Engineer: The target is a bacterial DUF4240 domain-containing protein: MKKDASKLMTEEKFWTIIENSNRGRNLKECLTPLSEEELFGFIYWWRHFCNISYRQDLWAVAYVVLGGCSDDGFDYFRFWLISRGRKIFEKALEDVDSLCDVFSELEDPEGDDYPEQELLDYVAMEILNERAGEDDYYYVLEENYLLPSYTHEIEFEWDEDDEESIRKICPRTFDKWKDNDVF

The starting minibinder is: SEKHFYERLYFLLRKQLKKMKRNGVDEEIVEEYDKLLAEFKEAIKEGDFEKAEEVHKELYAILLYVYKNTKDEEFKEILEKFFKNLERVAKRHQ

A model of the two together, with the target as the first chain:
Amino acid sequence: MKKDASKLMTEEKFWTIIENSNRGRNLKECLTPLSEEELFGFIYWWRHFCNISYRQDLWAVAYVVLGGCSDDGFDYFRFWLISRGRKIFEKALEDVDSLCDVFSELEDPEGDDYPEQELLDYVAMEILNERAGEDDYYYVLEENYLLPSYTHEIEFEWDEDDEESIRKICPRTFDKWKDNDVF
Amino acid sequence: SEKHFYERLYFLLRKQLKKMKRNGVDEEIVEEYDKLLAEFKEAIKEGDFEKAEEVHKELYAILLYVYKNTKDEEFKEILEKFFKNLERVAKRHQ
């Protein structure tokens, strides 16, 4: 019977690690001291937050700011969003238009703070692989633990060809960031 | 990933189409650019990255032509920023 990975790390510790990671830049250093079980717990919460942010309204924000946003791009946007810390993440879930101000305050929006951060998703598992001397240590986690499922469908309330449908979701972000020259 | 790189380029190049229309670029140029954008998107979808690179070069050449011939200094500055953005995307990806 598979174990519950959510019990291997508290949500509070997950966010402490994220917030100590300097917007994800030092995530590997933050995760390297962790035990195998703690890394599994981190992966649980990482996937949990990736799942609950998989929403059509957040996708509209990403689409506006980035001038388009594929499935992969939205994955990387959500990794970036988690890296901004608990307060920003939770506020964005409550009101996606709150991100309008976040984009304005980025220190390096064209570089290190660019809102697509693919590599963050790999860090914990890469540490596990290196320790085990294997390329796919993920099978141990998957065989022994219950993990969050990614399987849900999105019903869009917006259409890329209908600008008003996007603006309804995130009017402040739309008005400020549509067709911007920064991202 | 190589697919994501070309997808990011596609979105940036598509954004310039909208700006060309708003700034009154000649309709024949806009139509040629739009046709190439569709070819670019299709090549990316098919995973034909050699074709995607060739179409990207054609799109870039059109933007250089527009840049050289526009009288609008504000639009010219927009295109200069765009060219810098393309360089950053290329450097950031691999």

Where do they meet?

Analyst: Binder helices 1 and 4 face an acidic surface that includes the target's Gly67–Ser70 loop, Tyr76 and Tyr114. Every structure, gain, loss and tie here is a computed estimate, not a measurement.

Engineer: The first trial is R14M+K15G+R22N+R92H. Arg14 touches target Tyr63, Gly67 and Glu160, while Lys15, Arg22 and Arg92 touch target Asn180, Asp179 and Tyr114 respectively. What happens to the bound state?

Analyst: It is predicted to be greatly destabilised, with no reliable placement of the binder. Stripping positive charge opposite an acidic surface is a likely cause.

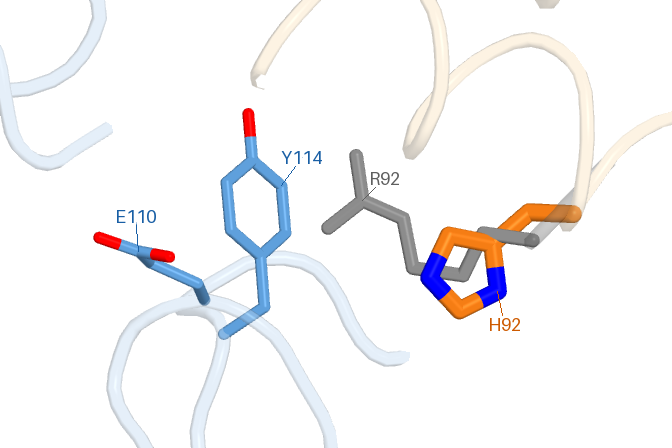
R92H laid onto the parent's pose near target Glu110 and Tyr114, with the old side chain gray, the new one orange and target residues blue. Here and below, any dashes link polar atoms that lie close in one sampled model; the text counts only contacts that most of the models share.

Engineer: In S1H+R8W+K19S+R92I, Ser1 only grazes the target. Arg8 bonds to target Leu66, Gly68 and Glu116, Lys19 pairs with target Asp181, and Arg92 rests on target Tyr114. Is weaker binding predicted?

Analyst: Yes, far weaker, and the pose is uncertain. Lost salt bridges may matter, but no replacement is isolated.

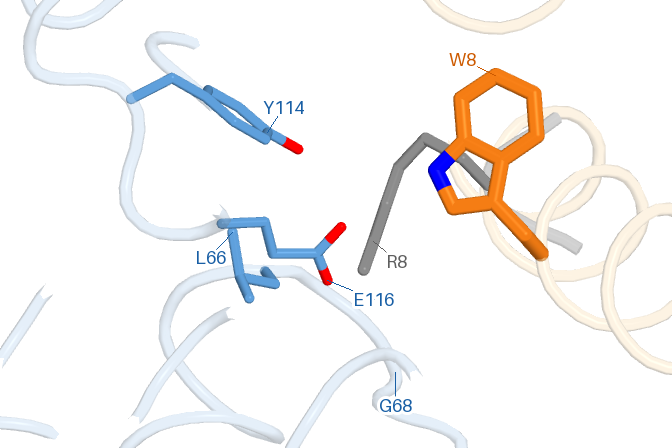
R8W near target Leu66, Gly68, Tyr114 and Glu116.

Engineer: S1E+R92M also removes the brush with target Tyr76 and Glu118 and the packing on Tyr114. Keep or drop?

Analyst: Drop it; predicted binding suffers. Neither new residue holds a contact, though binder Lys18 gains target Asp179. Both replacements make the binder more negative, which probably suits this surface poorly.

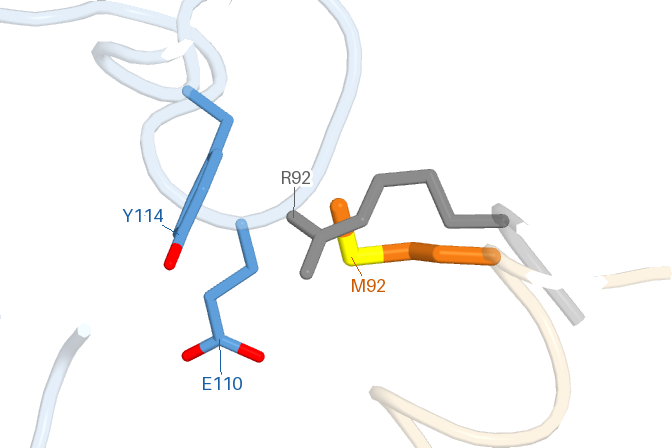
R92M near target Glu110 and Tyr114.

Engineer: Take F11H+R88Y. Phe11 lies on target Gly67, Gly68 and Cys69, and Arg88 pairs with target Glu110. How is the bound state affected?

Analyst: It is strongly destabilised in the prediction, leaving no trustworthy pose. Glycines expose backbone that a flat phenyl ring can cover, and polar histidine may do that poorly. The lost charge could also contribute.

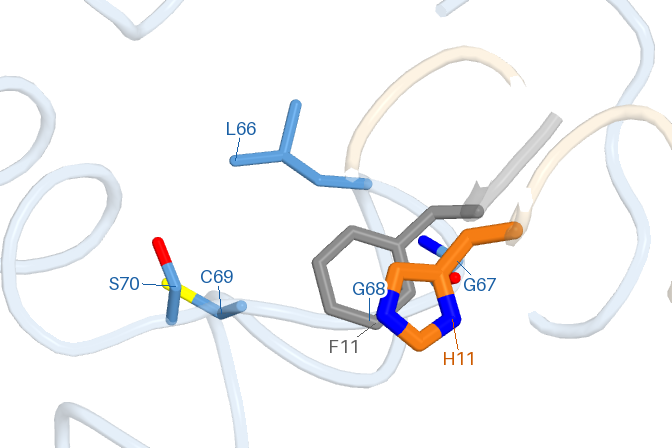
F11H beside target Leu66 through Ser70.

Engineer: F5Y+F75L changes residues in helices 1 and 4 with no steady target contact. Would it be expected to bind less well?

Analyst: No, better, so it becomes the parent sequence. Neither new residue engages the target, and contacts don't explain the gain.

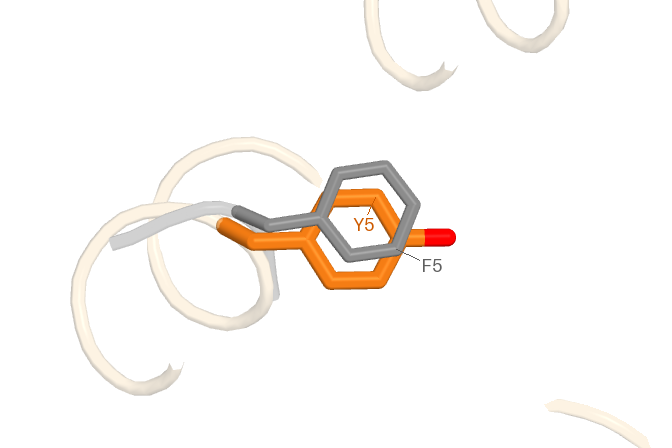
F5Y, with no target residue close enough to draw.

Engineer: Next is E7D+R14K+R88K+H93Y. Glu7 hydrogen-bonds to target Ser70, Arg14 holds target Tyr63, Gly67 and Glu160, Arg88 holds target Glu110, and His93 has no steady partner. Would you keep it?

Analyst: Yes; predicted binding improves, making this the parent sequence. Asp7 packs on target Ser70, Lys14 pairs with target Glu160 and Asp161, and Lys88 bonds to the target's Asp181 backbone. Tyr93 hydrogen-bonds to target Tyr114 and Glu116. Binder Phe11 gains target Tyr63 and Ser70, while binder Arg8 loses its Glu116 salt bridge. Refitting while preserving charge may help, but no single replacement earns the credit.

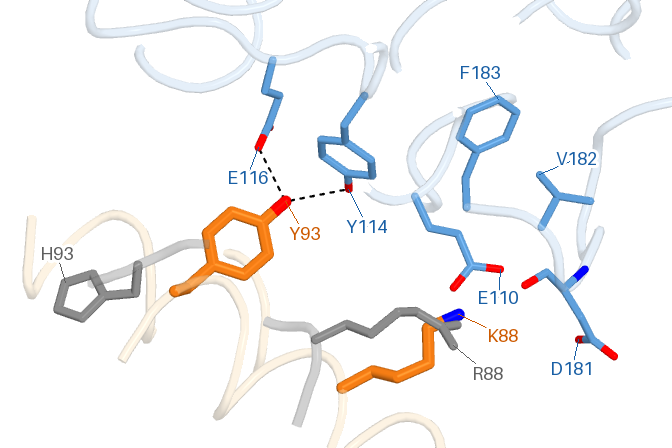
R88K+H93Y near target Glu110, Tyr114, Glu116 and Asp181 through Phe183.

Engineer: In D7H+K15Y, Asp7 sits on target Ser70, and Lys15 by now pairs with target Asp179. What is the impact on the bound state?

Analyst: A large predicted destabilisation. His7 and Tyr15 keep those partners, but the salt bridge gives way to a hydrogen bond and packing. Binder Arg8 and Phe11 lose contacts with target Leu66, Gly68 and Tyr63, suggesting a disturbed fit that new contacts elsewhere don't repay.

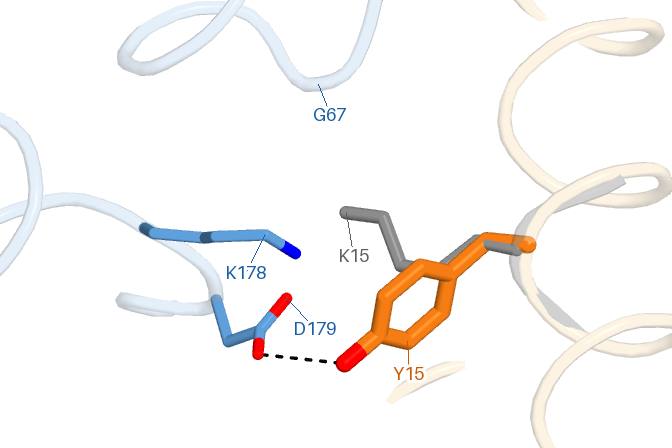
K15Y near target Gly67, Lys178 and Asp179.

Engineer: D7S+Y93E alters the residues touching target Ser70, Tyr114 and Glu116. Is it predicted to bind less well?

Analyst: Yes. Ser7 hardly reaches Ser70, Glu93 holds nothing, and binder Arg92 loses a bond to the target's Glu110 backbone. Target Glu116 may repel the new carboxylate.

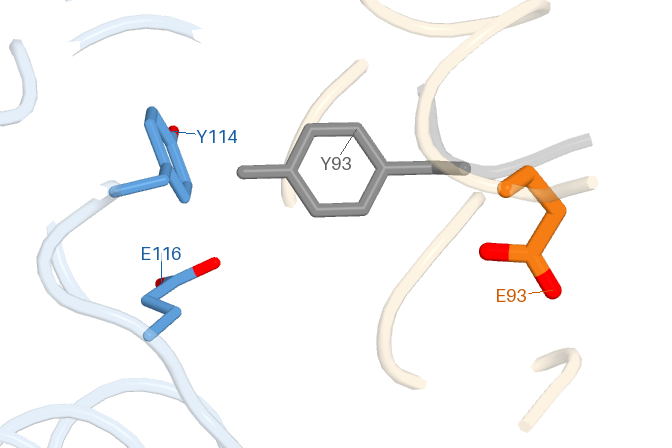
Y93E near target Tyr114 and Glu116.

Engineer: R22E+Y33F changes helices 1 and 2, where neither residue currently has a steady target partner. Keep or drop?

Analyst: Keep it as the parent sequence; modelled binding improves. Both positions stay out of contact, while binder Lys18 gains a salt bridge to target Glu163. The effect is probably indirect, and it shows that added negative charge isn't always costly.

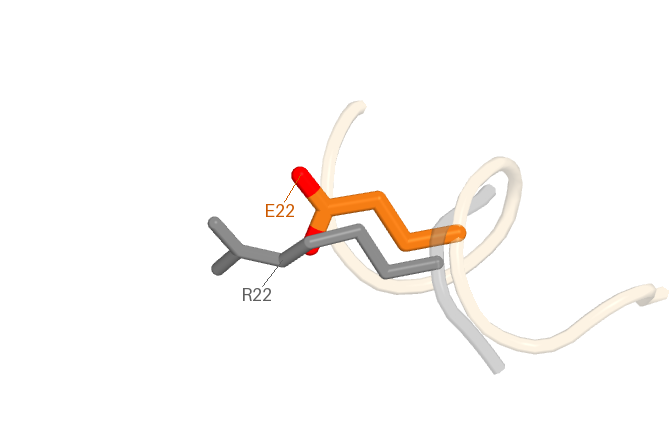
R22E, with no target residue within drawing range.

Engineer: In R8K+E53Q, Arg8 bonds to the backbone of target Leu66 and Gly68, while Glu53 in helix 3 has no partner. How does the bound state respond?

Analyst: It is essentially unaltered in the prediction, so the parent sequence stays. Gln53 makes no contact, and Lys8 trades the backbone bonds for a salt bridge with target Glu116, apparently an even exchange.

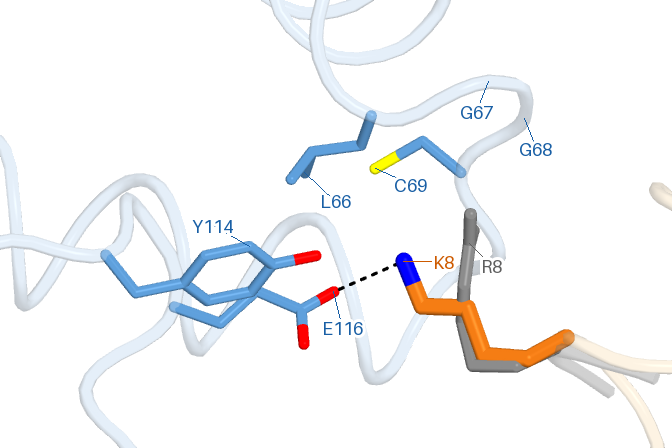
R8K near target Leu66 through Cys69, Tyr114 and Glu116.

Engineer: Consider D7E+F11A+K15A+Y93F. The old residues touch, in order, target Ser70, Tyr63 and the glycine loop, Asp179, and Tyr114 with Glu116. Is weaker binding expected?

Analyst: Yes, much weaker. Glu7 hydrogen-bonds to Ser70, but Ala11 only skims the loop, and Ala15 and Phe93 lose their partners. Removing a ring, a charge and a hydroxyl together probably costs too much.

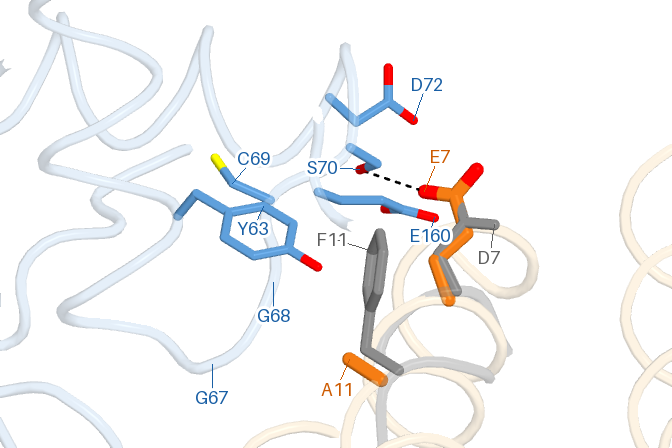
F11A+D7E near target Tyr63, Gly67 through Ser70, Asp72 and Glu160.

Engineer: In H4Y+Y93M, His4 packs on target Tyr76 and bonds to target Glu116, which Tyr93 contacts along with Tyr114. Would you keep it?

Analyst: Either way; predicted binding hardly shifts, and the parent sequence stands. Tyr4 keeps histidine's partners and adds target Asp72 and Gly73, and binder Arg8 regains Glu116, while Met93 makes no steady contact. Gains and losses may cancel.

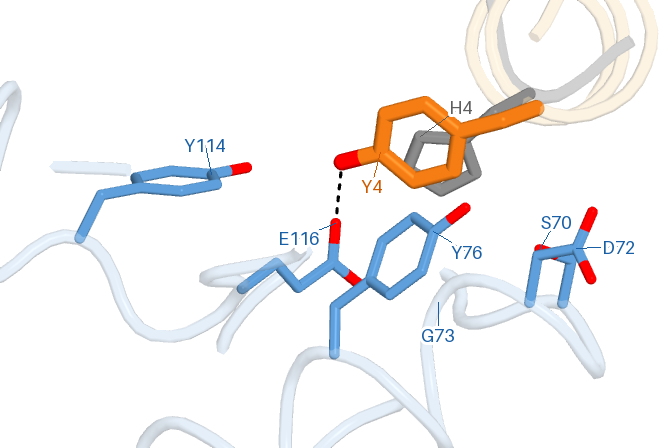
H4Y near target Ser70, Asp72, Gly73, Tyr76, Tyr114 and Glu116.

Engineer: R8K+L64V replaces the arginine on target Leu66 and Gly68, plus a helix 3 leucine without target contact. What becomes of the bound state?

Analyst: It is computed to be about as stable, so nothing carries forward. Lys8 again pairs with target Glu116, Val64 has no partner, and binder Tyr93 stops packing on Glu116. Either cation seems workable at position 8.

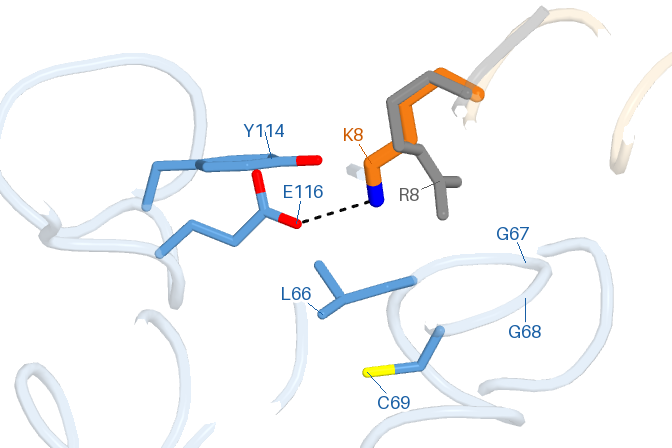
R8K beside target Leu66 through Cys69, Tyr114 and Glu116.

Engineer: In F11K+K18T, Phe11 covers target Tyr63 and Gly68 through Ser70, and Lys18 pairs with target Glu163. Would predicted binding be weaker?

Analyst: Yes, by a wide margin, with no dependable pose. Even on an acidic target, lysine probably can't replace a ring lying against backbone, though the lost salt bridge confounds this.

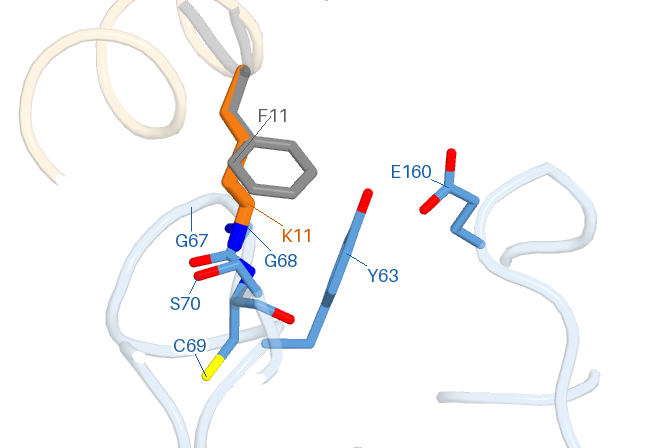
F11K laid onto the parent's pose near target Tyr63, Gly67 through Ser70 and Glu160.

Engineer: D7E+R8K changes the neighbours touching target Ser70, Leu66 and Gly68. Keep or drop?

Analyst: Either way; modelled binding is about level, and the parent sequence remains. Glu7 adds a hydrogen bond to Ser70 but, like aspartate, sits near the target's negative Asp72. Lys8 takes target Glu116. Conserving both charges probably preserves the fit.

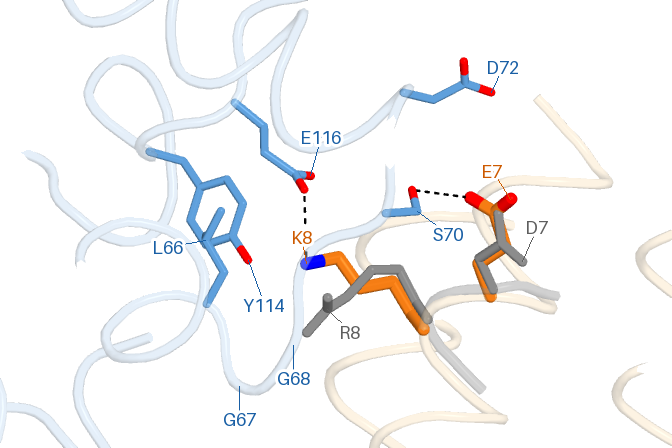
R8K+D7E near target Leu66 through Gly68, Ser70, Asp72, Tyr114 and Glu116.

Engineer: In F11W+R92Y, Phe11 lies on target Tyr63 and the loop, and Arg92 touches target Tyr114 and the Glu110 backbone. How does the bound state fare?

Analyst: It is predicted to be heavily destabilised, and no pose is convincing. Tryptophan may be too bulky there, or the missing arginine may be responsible.

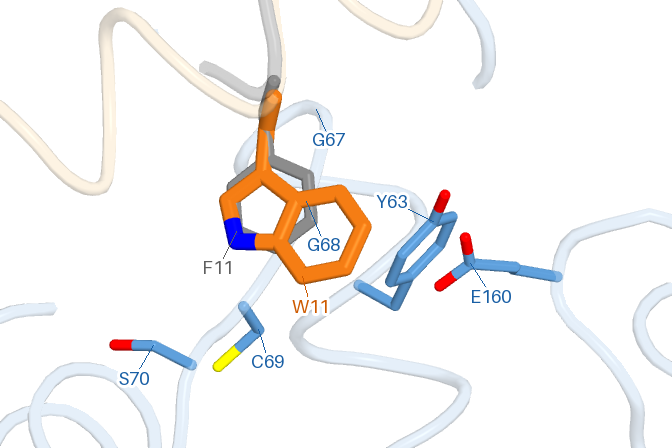
F11W near target Tyr63, Gly67 through Ser70 and Glu160.

Engineer: Which design is best overall?

Analyst: The one carrying F5Y+F75L, E7D+R14K+R88K+H93Y and R22E+Y33F. It is predicted to bind far better than the start, with a confidently modelled interface: SEKHYYDRLYFLLKKQLKKMKENGVDEEIVEEFDKLLAEFKEAIKEGDFEKAEEVHKELYAILLYVYKNTKDEELKEILEKFFKNLEKVAKRYQ

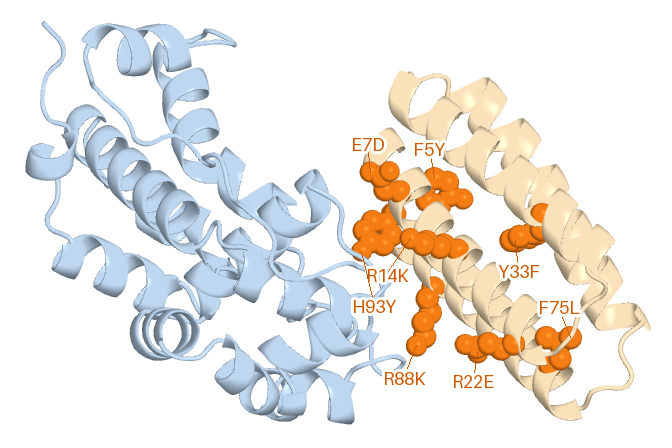
The final complex, with the target pale blue, the binder pale orange and side chains that differ from the start as orange spheres.

Engineer: What does this target want from a binder?

Analyst: The predictions favor Phe11 against the target's Tyr63 and glycine loop, surrounded by positive side chains. Binder Lys14, Lys15, Lys18 and Lys81 meet target Glu160 with Asp161, Asp179, Glu163 and Asp181 respectively. Lys88 bonds to target backbone, as does Arg92, which also packs on target Tyr114.

Binder position 8 accepts arginine or lysine, and position 7 aspartate or glutamate. His4 and Tyr93 hydrogen-bond to target Glu116, though Tyr4 with Met93 is predicted to do about as well.

The predictions argue against stripping interface cations, placing an acid at 93, or replacing Phe11 or Arg92. Every variant that does so fares worse, although each carries other replacements too.